# Redesigning a nanobody against a Gp49-like protein

Our target is the phage-derived Gp49-like protein from Bacteroidota.

Target sequence: MNESSDVRKVIIFGEHFWEFYNAQTPKIKERINWTIKLIKTVERVPTKYLKNITGTTLYEMRMISGTNIYRIFCFFDKGKLVVVLNGFQKKSQKTPKNEIKLAEKLQKQYYDEQN

Starting nanobody, numbered sequentially along its chain: QVQLQESGGGLVQAGGSLRLSCATSTHRIGYYAFAWFRQAPGKEREFVAVLSHDGESTDYANSVKNRFTISRDNAKNTVYLQMNSLKPEDTAVYYCAAENLLFISTDPEEYDNWGQGTQVTVSS

Here is the predicted structure of the unmutated complex.
Amino acid sequence: MNESSDVRKVIIFGEHFWEFYNAQTPKIKERINWTIKLIKTVERVPTKYLKNITGTTLYEMRMISGTNIYRIFCFFDKGKLVVVLNGFQKKSQKTPKNEIKLAEKLQKQYYDEQN
Amino acid sequence: QVQLQESGGGLVQAGGSLRLSCATSTHRIGYYAFAWFRQAPGKEREFVAVLSHDGESTDYANSVKNRFTISRDNAKNTVYLQMNSLKPEDTAVYYCAAENLLFISTDPEEYDNWGQGTQVTVSS
Repeated sequence: MNESSDVRKVIIFGEHFWEFYNAQTPKIKERINWTIKLIKTVERVPTKYLKNITGTTLYEMRMISGTNIYRIFCFFDKGKLVVVLNGFQKKSQKTPKNEIKLAEKLQKQYYDEQN
Repeated sequence: QVQLQESGGGLVQAGGSLRLSCATSTHRIGYYAFAWFRQAPGKEREFVAVLSHDGESTDYANSVKNRFTISRDNAKNTVYLQMNSLKPEDTAVYYCAAENLLFISTDPEEYDNWGQGTQVTVSS
């Protein structure tokens, strides 16, 4: 009998998330881990932590440490699977267009590899 | 995406030991969680052991705790399953699995990369 309380599966696609993650302090890594665990275990994730990017199928995981703002892009594949793509520290009020374009490229690459 | 090849299976007497190896391709081993599963004839594939991407967390099926140990050698790109105090009920085909995961998982559906399996037979 499966005894997991998880409501979603979370995988990472490619290497961009890892390059970001491995560059972070232990404190920030713990914040990222906590946010991903929240996404895995909580049926309705508050928009404080996970929000759709308007006009896209992408979502951003949202984290703050002091005045530092971090974002991780992901998307949902077939409902219960979350695919994590890239992460970055946000340096302005607007999400950088190049990070959105990277996430869209990675998402397309993910689907291309499914065929 | 990562290619896996198990080896080290064979016939062993009850109470004996075996060490299984899972050779991985040249992908970055530190991005992957690795797990061993096994399947006896007529049964579903069942979880045996799992090792986190950074090598610091493990979990084991209750039936193998304190007898089996999962480990890896980053320099050799190889994951191991040390099996001690083997019992006839450990007889199965053993599979190595991997997935790009932040956290360990015991659910075979979370793994998309599988080896072909290696037979372990424990005689009484």

Every structure and outcome here comes from computation, with nothing measured in a laboratory.

## 1. Position 100

We begin in the nanobody's CDR3 loop with asparagine 100 to tyrosine, which is predicted to destabilize the complex severely. Asn100 pairs backbones with the target's Ile12 and also hydrogen-bonds to its Gly14 backbone and Trp18. The variant has no reliable pose, so we can only infer that a rigid, bulky ring fits poorly. The starting design remains the current lead.

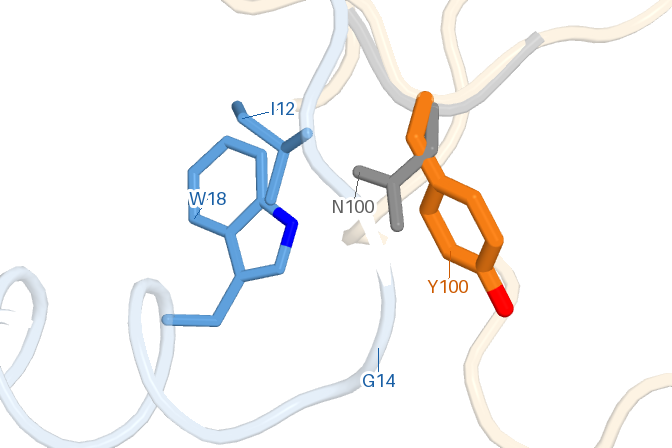
Asparagine 100 (gray) to tyrosine (orange), overlaid on the earlier pose, with target Ile12, Gly14 and Trp18 in blue. Dashes in these pictures mark polar contacts in a single prediction; the text counts only contacts that most of the models share.

## 2. Position 33

Alanine 33 to valine, in CDR1, is expected to help, and this variant becomes the current lead. Neither residue makes lasting contact with the target, so the contacts offer no explanation. Perhaps valine supports the binding loops from within.

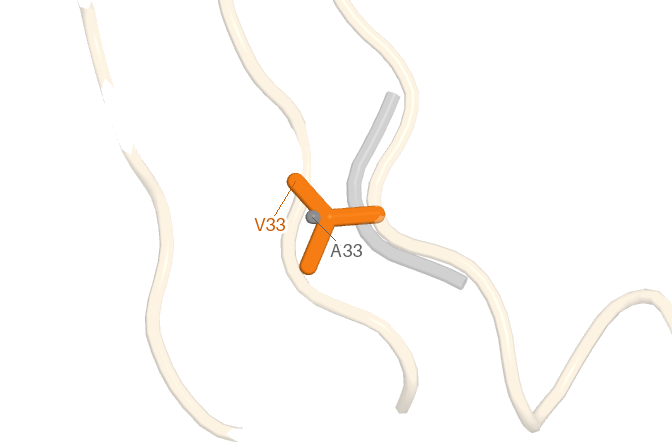
Alanine 33 to valine, with no target residue near enough to show.

## 3. Position 102

With leucine 102 to serine, the nanobody is predicted to bind far more weakly. This CDR3 leucine nestles among the target's Trp18, Tyr21, Asn33 and Ile36, a largely hydrophobic pocket between helices. Serine yields no trustworthy pose; it is probably too small and polar to fill that space.

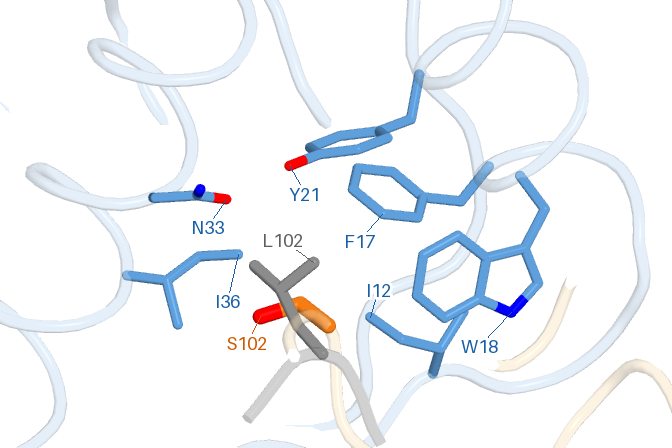
Leucine 102 to serine, near target Trp18, Tyr21, Asn33 and Ile36.

## 4. Position 59

Over in CDR2, aspartate 59 to serine is predicted to be neutral. Neither side chain engages the target consistently, so this charge seems unimportant to the interface. We keep aspartate.

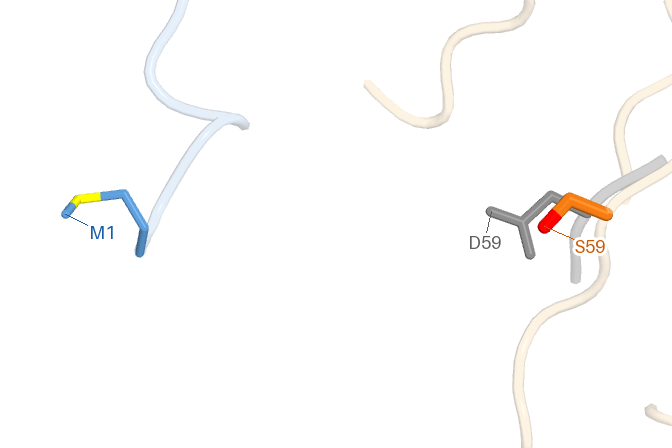
Aspartate 59 to serine, shown with target Met1.

## 5. Position 112

Aspartate 112 to arginine, late in CDR3, is predicted to stabilize the complex, and it joins Val33 in the current lead. Aspartate has no regular partner, while arginine just grazes the target's Ile11, Tyr110 and Gln114. Such light contacts explain little, and removing the negative charge may matter more than anything arginine adds.

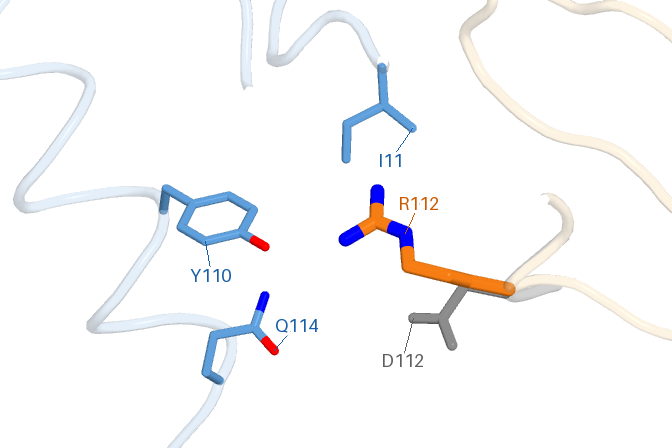
Aspartate 112 to arginine, beside target Ile11, Tyr110 and Gln114.

## 6. Position 102

Now take leucine 102 to phenylalanine: it is expected to hurt badly. The ring keeps all of leucine's partners and also reaches the target's Phe17. Notice that touching more residues need not mean fitting better. The pocket plausibly suits a compact, branched side chain and is crowded by a broad ring.

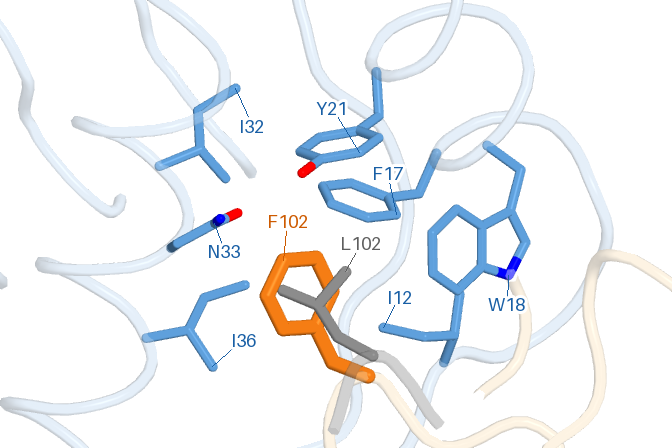
Leucine 102 to phenylalanine, among target Phe17, Trp18, Tyr21, Asn33 and Ile36.

## 7. Positions 53 and 110

This variant combines histidine 53 to lysine in CDR2 with glutamate 110 to aspartate in CDR3, and is predicted to be strongly deleterious. Lysine still lies against the target's Trp18, though without histidine's flat ring. The shorter aspartate trades a salt bridge with target Lys40 for one with Lys9. Either substitution, or both, could be responsible.

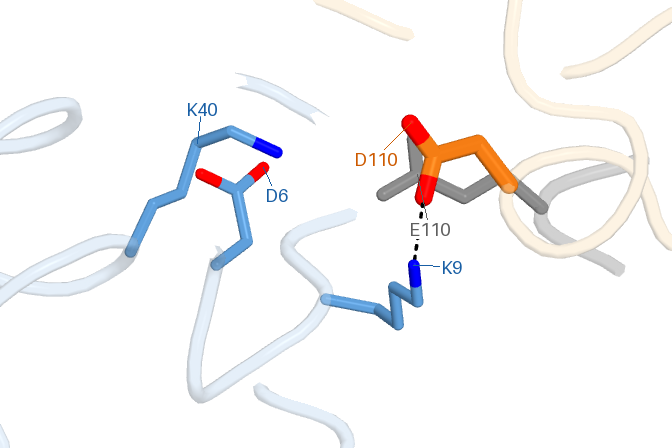
Glutamate 110 to aspartate, with target Asp6, Lys9 and Lys40.

## 8. Position 31

In CDR1, tyrosine 31 to arginine is predicted to destabilize the complex. Tyrosine rests against the target's Glu15 and Trp18. Arginine keeps the Trp18 contact and forms a salt bridge with Glu15, but the nanobody's Asn100 loses its hydrogen bond to target Gly14. The new charge pair apparently cannot repay the lost ring and the disturbance nearby.

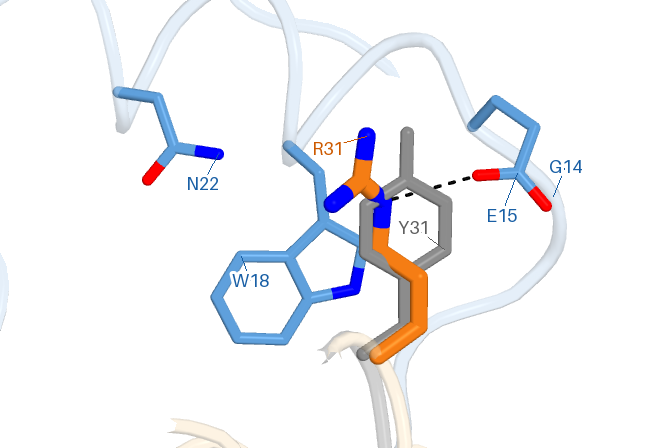
Tyrosine 31 to arginine, near target Gly14, Glu15, Trp18 and Asn22.

## 9. Position 106

Threonine 106 to arginine is expected to make little difference. This CDR3 threonine has no persistent contact, and arginine only brushes the target's Met1 and Glu3. A chain end is often mobile and may offer little to hold, and the current lead stays as it is.

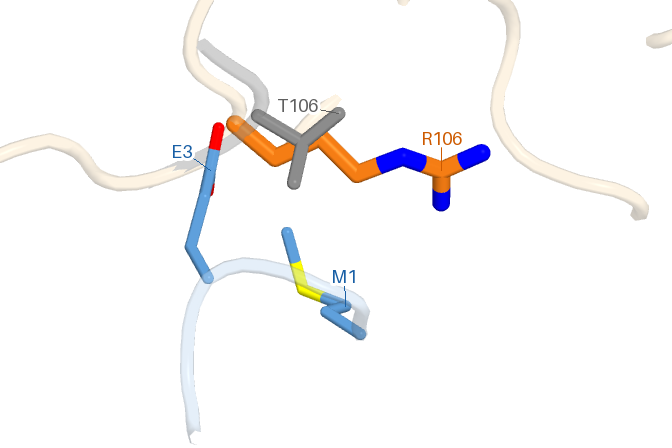
Threonine 106 to arginine, with target Met1 and Glu3.

## 10. Positions 57 and 112

Together, serine 57 to threonine and arginine 112 to phenylalanine are predicted to be neutral, and neither is kept. Position 57, in CDR2, stays out of the interface. Phe112 settles against the target's Ile11 and Leu81, while the nanobody's Glu109 gains packing with target Lys9. So a positive charge at 112 does not appear essential.

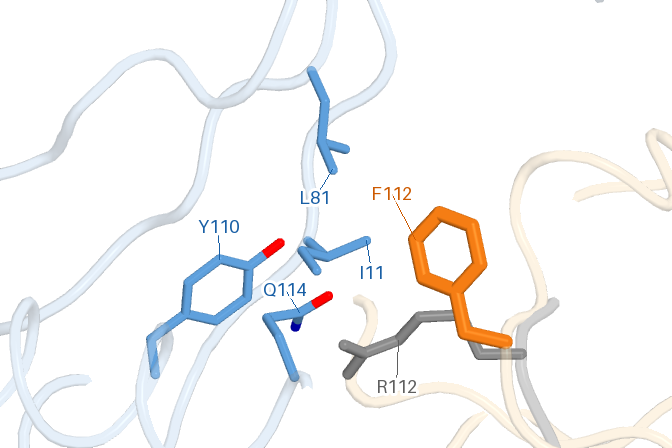
Arginine 112 to phenylalanine, beside target Ile11, Leu81, Tyr110 and Gln114.

## 11. Positions 100 and 102

Pair asparagine 100 to glycine with leucine 102 to tyrosine, and the variant is predicted to bind much more weakly. Glycine retains only the backbone pairing with target Ile12. Tyrosine reaches further, to the target's Ile12, Phe17 and Ile32, and hydrogen-bonds to its Tyr21 and Asn33.

Meanwhile, the nanobody's Leu101 comes off target Ile11, and its Glu110 loses the bridge to target Lys40. An oversized ring may displace the loop, or glycine may loosen it; we cannot separate the two.

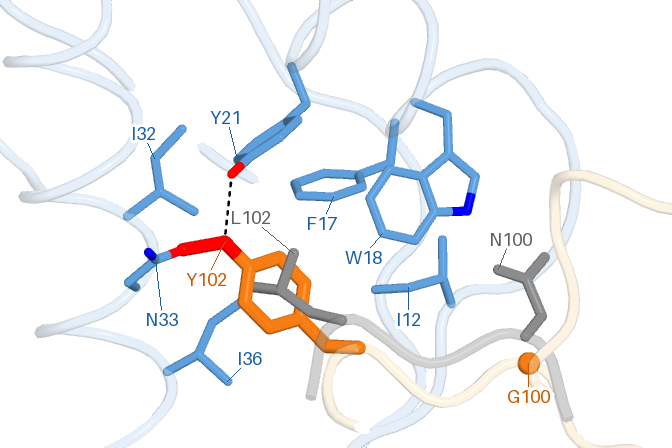
Leucine 102 to tyrosine and asparagine 100 to glycine, with target Ile12, Phe17, Trp18, Tyr21 and Asn33.

## 12. Position 100

Asparagine 100 to methionine leaves predicted binding about the same, so asparagine stays. Methionine gives up the side-chain hydrogen bonds but preserves the backbone pairing with target Ile12, and lies against Ile12 and Gly14. Packing can seemingly replace those polar contacts, with a flexible chain fitting where tyrosine does not.

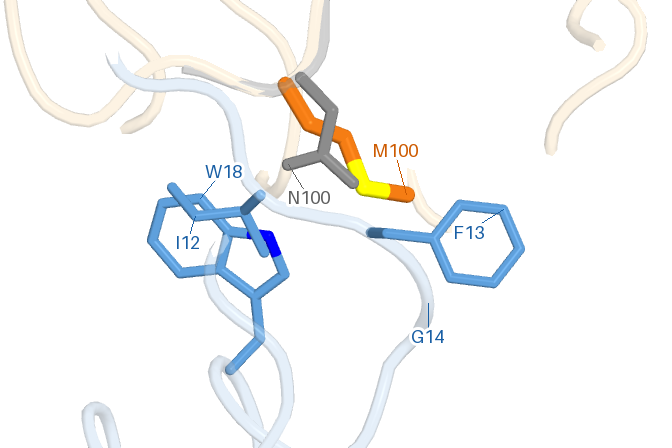
Asparagine 100 to methionine, alongside target Ile12, Phe13, Gly14 and Trp18.

## 13. Position 102

Leucine 102 to aspartate is predicted to be highly deleterious, and no dependable pose emerges. Aspartate is branched like leucine, but burying it beside the target's Trp18, Tyr21 and Ile36 would strip water from a charge. That cost is a likely explanation.

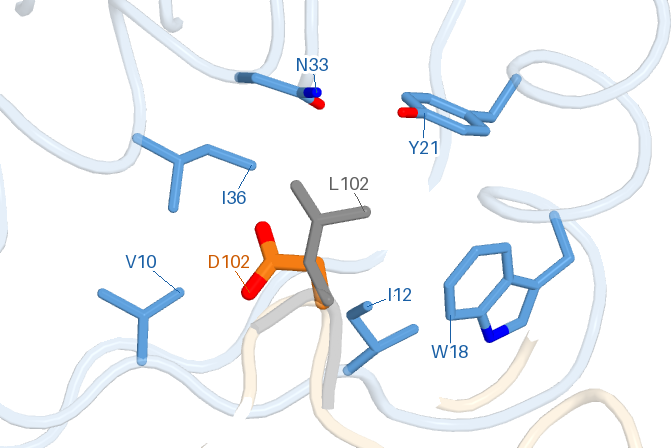
Leucine 102 to aspartate, overlaid on the earlier pose, among target Trp18, Tyr21, Asn33 and Ile36.

## 14. Positions 102 and 109

Here leucine 102 to phenylalanine comes with glutamate 109 to aspartate, and the pair is predicted to destabilize the complex greatly. The ring again extends to target Phe17. Asp109 keeps a backbone hydrogen bond to target Lys9 but loses the salt bridge. Phenylalanine alone already gives a large predicted loss, so this tells us little about position 109.

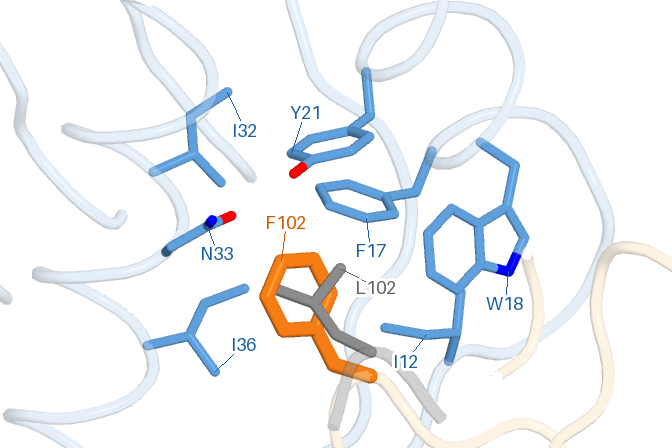
Leucine 102 to phenylalanine, surrounded by target Phe17, Trp18, Tyr21, Asn33 and Ile36.

## 15. Positions 100 and 109

With asparagine 100 to serine and glutamate 109 to serine, the nanobody is predicted to bind more tightly, and both enter the current lead. Ser100 keeps the hydrogen bonds to the target's Ile12 and Trp18, losing the one to Gly14. Ser109 retains the backbone bond to target Lys9 and replaces the salt bridge with a hydrogen bond.

Small polar side chains may let CDR3 sit more comfortably along the target's strand. Neither serine is tested alone, so the credit belongs to the pair.

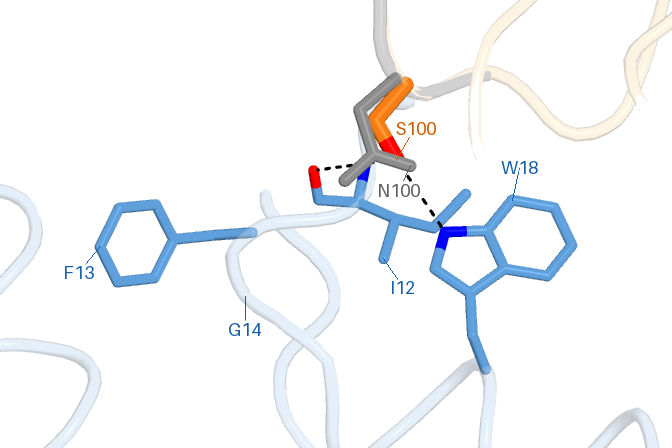
Asparagine 100 to serine, alongside target Ile12, Phe13, Gly14 and Trp18.

## 16. Positions 107 and 112

Aspartate 107 to tyrosine plus arginine 112 to lysine is expected neither to help nor to hurt. In CDR3, position 107 exchanges a glancing contact with target Lys9 for packing against Asn2, while Lys112 merely skims target Gln114. These look like peripheral contacts, and we carry neither substitution forward.

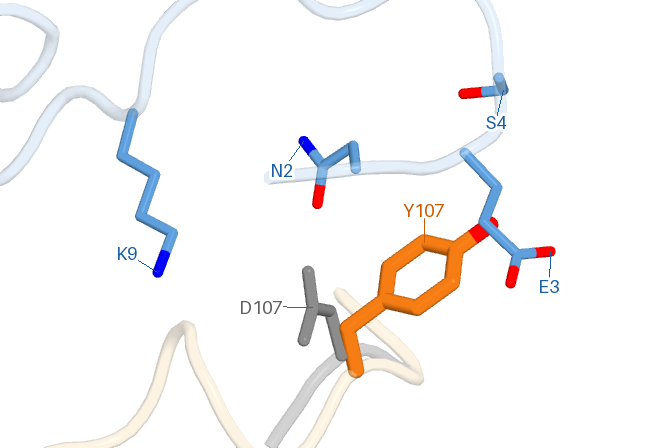
Aspartate 107 to tyrosine, near target Asn2, Glu3, Ser4 and Lys9.

## 17. Positions 107 and 110

Next come aspartate 107 to leucine and glutamate 110 to tyrosine, a combination predicted to be neutral. Leucine leans on the target's Glu3. The new tyrosine stays against target Lys9 and forfeits the Lys40 salt bridge, but turns a like-charge encounter with target Asp6 into a hydrogen bond. Gains and losses may cancel, and the current lead stands.

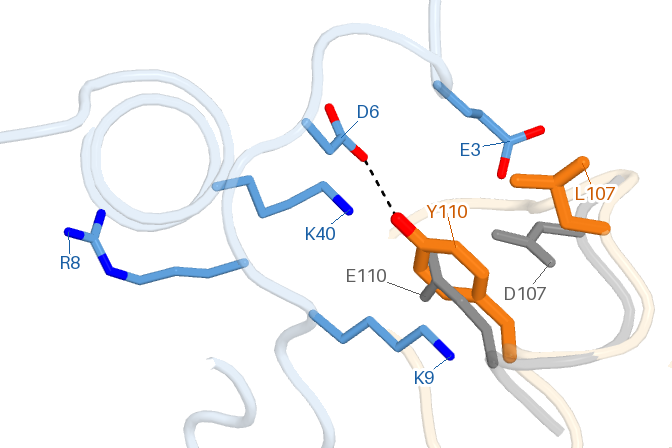
Glutamate 110 to tyrosine and aspartate 107 to leucine, with target Glu3, Asp6, Lys9 and Lys40.

## 18. Positions 105 and 107

For serine 105 to glutamate with aspartate 107 to serine, predicted stability hardly moves, and neither is retained. Position 105, previously unengaged, takes over the salt bridge to target Lys40 from the nanobody's Glu110, and also sits near the target's negative Asp6. Ser107 has no lasting contact. Relocating a bridge seems to add nothing.

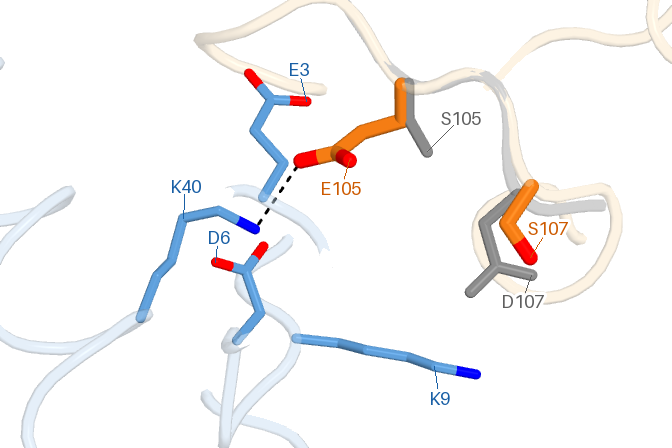
Serine 105 to glutamate and aspartate 107 to serine, with target Glu3, Asp6, Lys9 and Lys40.

## 19. Position 53

Histidine 53 to phenylalanine is predicted to be neutral, so histidine stays. Both rings lie against the target's Trp18, and phenylalanine also meets its Tyr21. Either flat side chain appears to suit this aromatic surface.

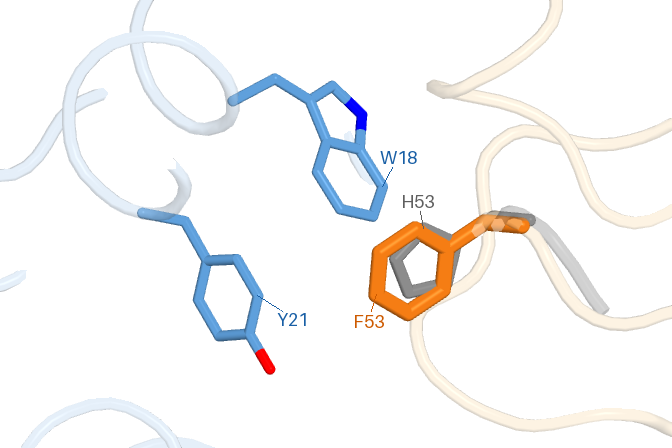
Histidine 53 to phenylalanine, beside target Trp18 and Tyr21.

## What the predictions favor

The best design is variant 15, carrying Val33, Ser100, Ser109 and Arg112. It is predicted to bind far more tightly than the starting nanobody, with a confidently modelled interface.

Final sequence: QVQLQESGGGLVQAGGSLRLSCATSTHRIGYYVFAWFRQAPGKEREFVAVLSHDGESTDYANSVKNRFTISRDNAKNTVYLQMNSLKPEDTAVYYCAAESLLFISTDPSEYRNWGQGTQVTVSS

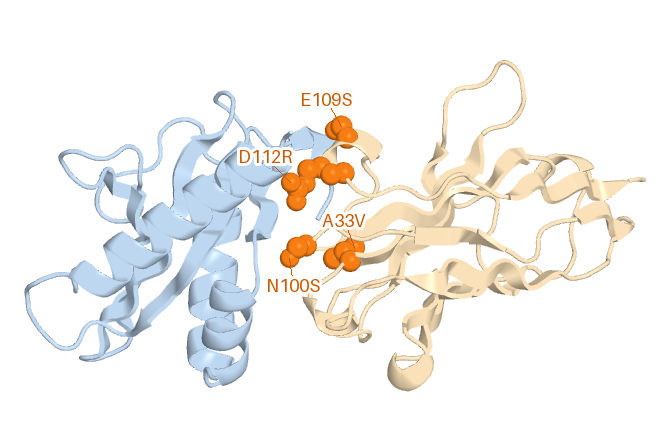
The final complex, with the target pale blue, the nanobody pale orange and the substituted side chains as orange spheres.

So what does this target want? The predictions favor an interface carried by CDR3. Keep leucine at 102, in the pocket formed by the target's Trp18, Tyr21, Asn33 and Ile36. At 100, preserve the backbone pairing with target Ile12: asparagine and methionine both serve, and serine does best when accompanied by serine at 109, next to target Lys9.

Around that core, the predictions favor tyrosine at 31 and accept histidine or phenylalanine at 53, both positions facing target Trp18. They prefer valine to alanine at 33 and arginine to aspartate at 112, where lysine and phenylalanine also appear tolerated. Other modelled contacts go untested: the nanobody's Glu99 and Leu101 cover target Ile11, its Phe103 lies along the target helix from Asn33 to Lys40, and its Arg28 forms a salt bridge with target Glu15.

The predictions argue against small polar, acidic or aromatic residues at 102, tyrosine at 100, arginine at 31, and lysine at 53 combined with aspartate at 110. They give little reward for reaching toward the target's amino terminus, and favor a comfortable fit in the core over simply adding contacts.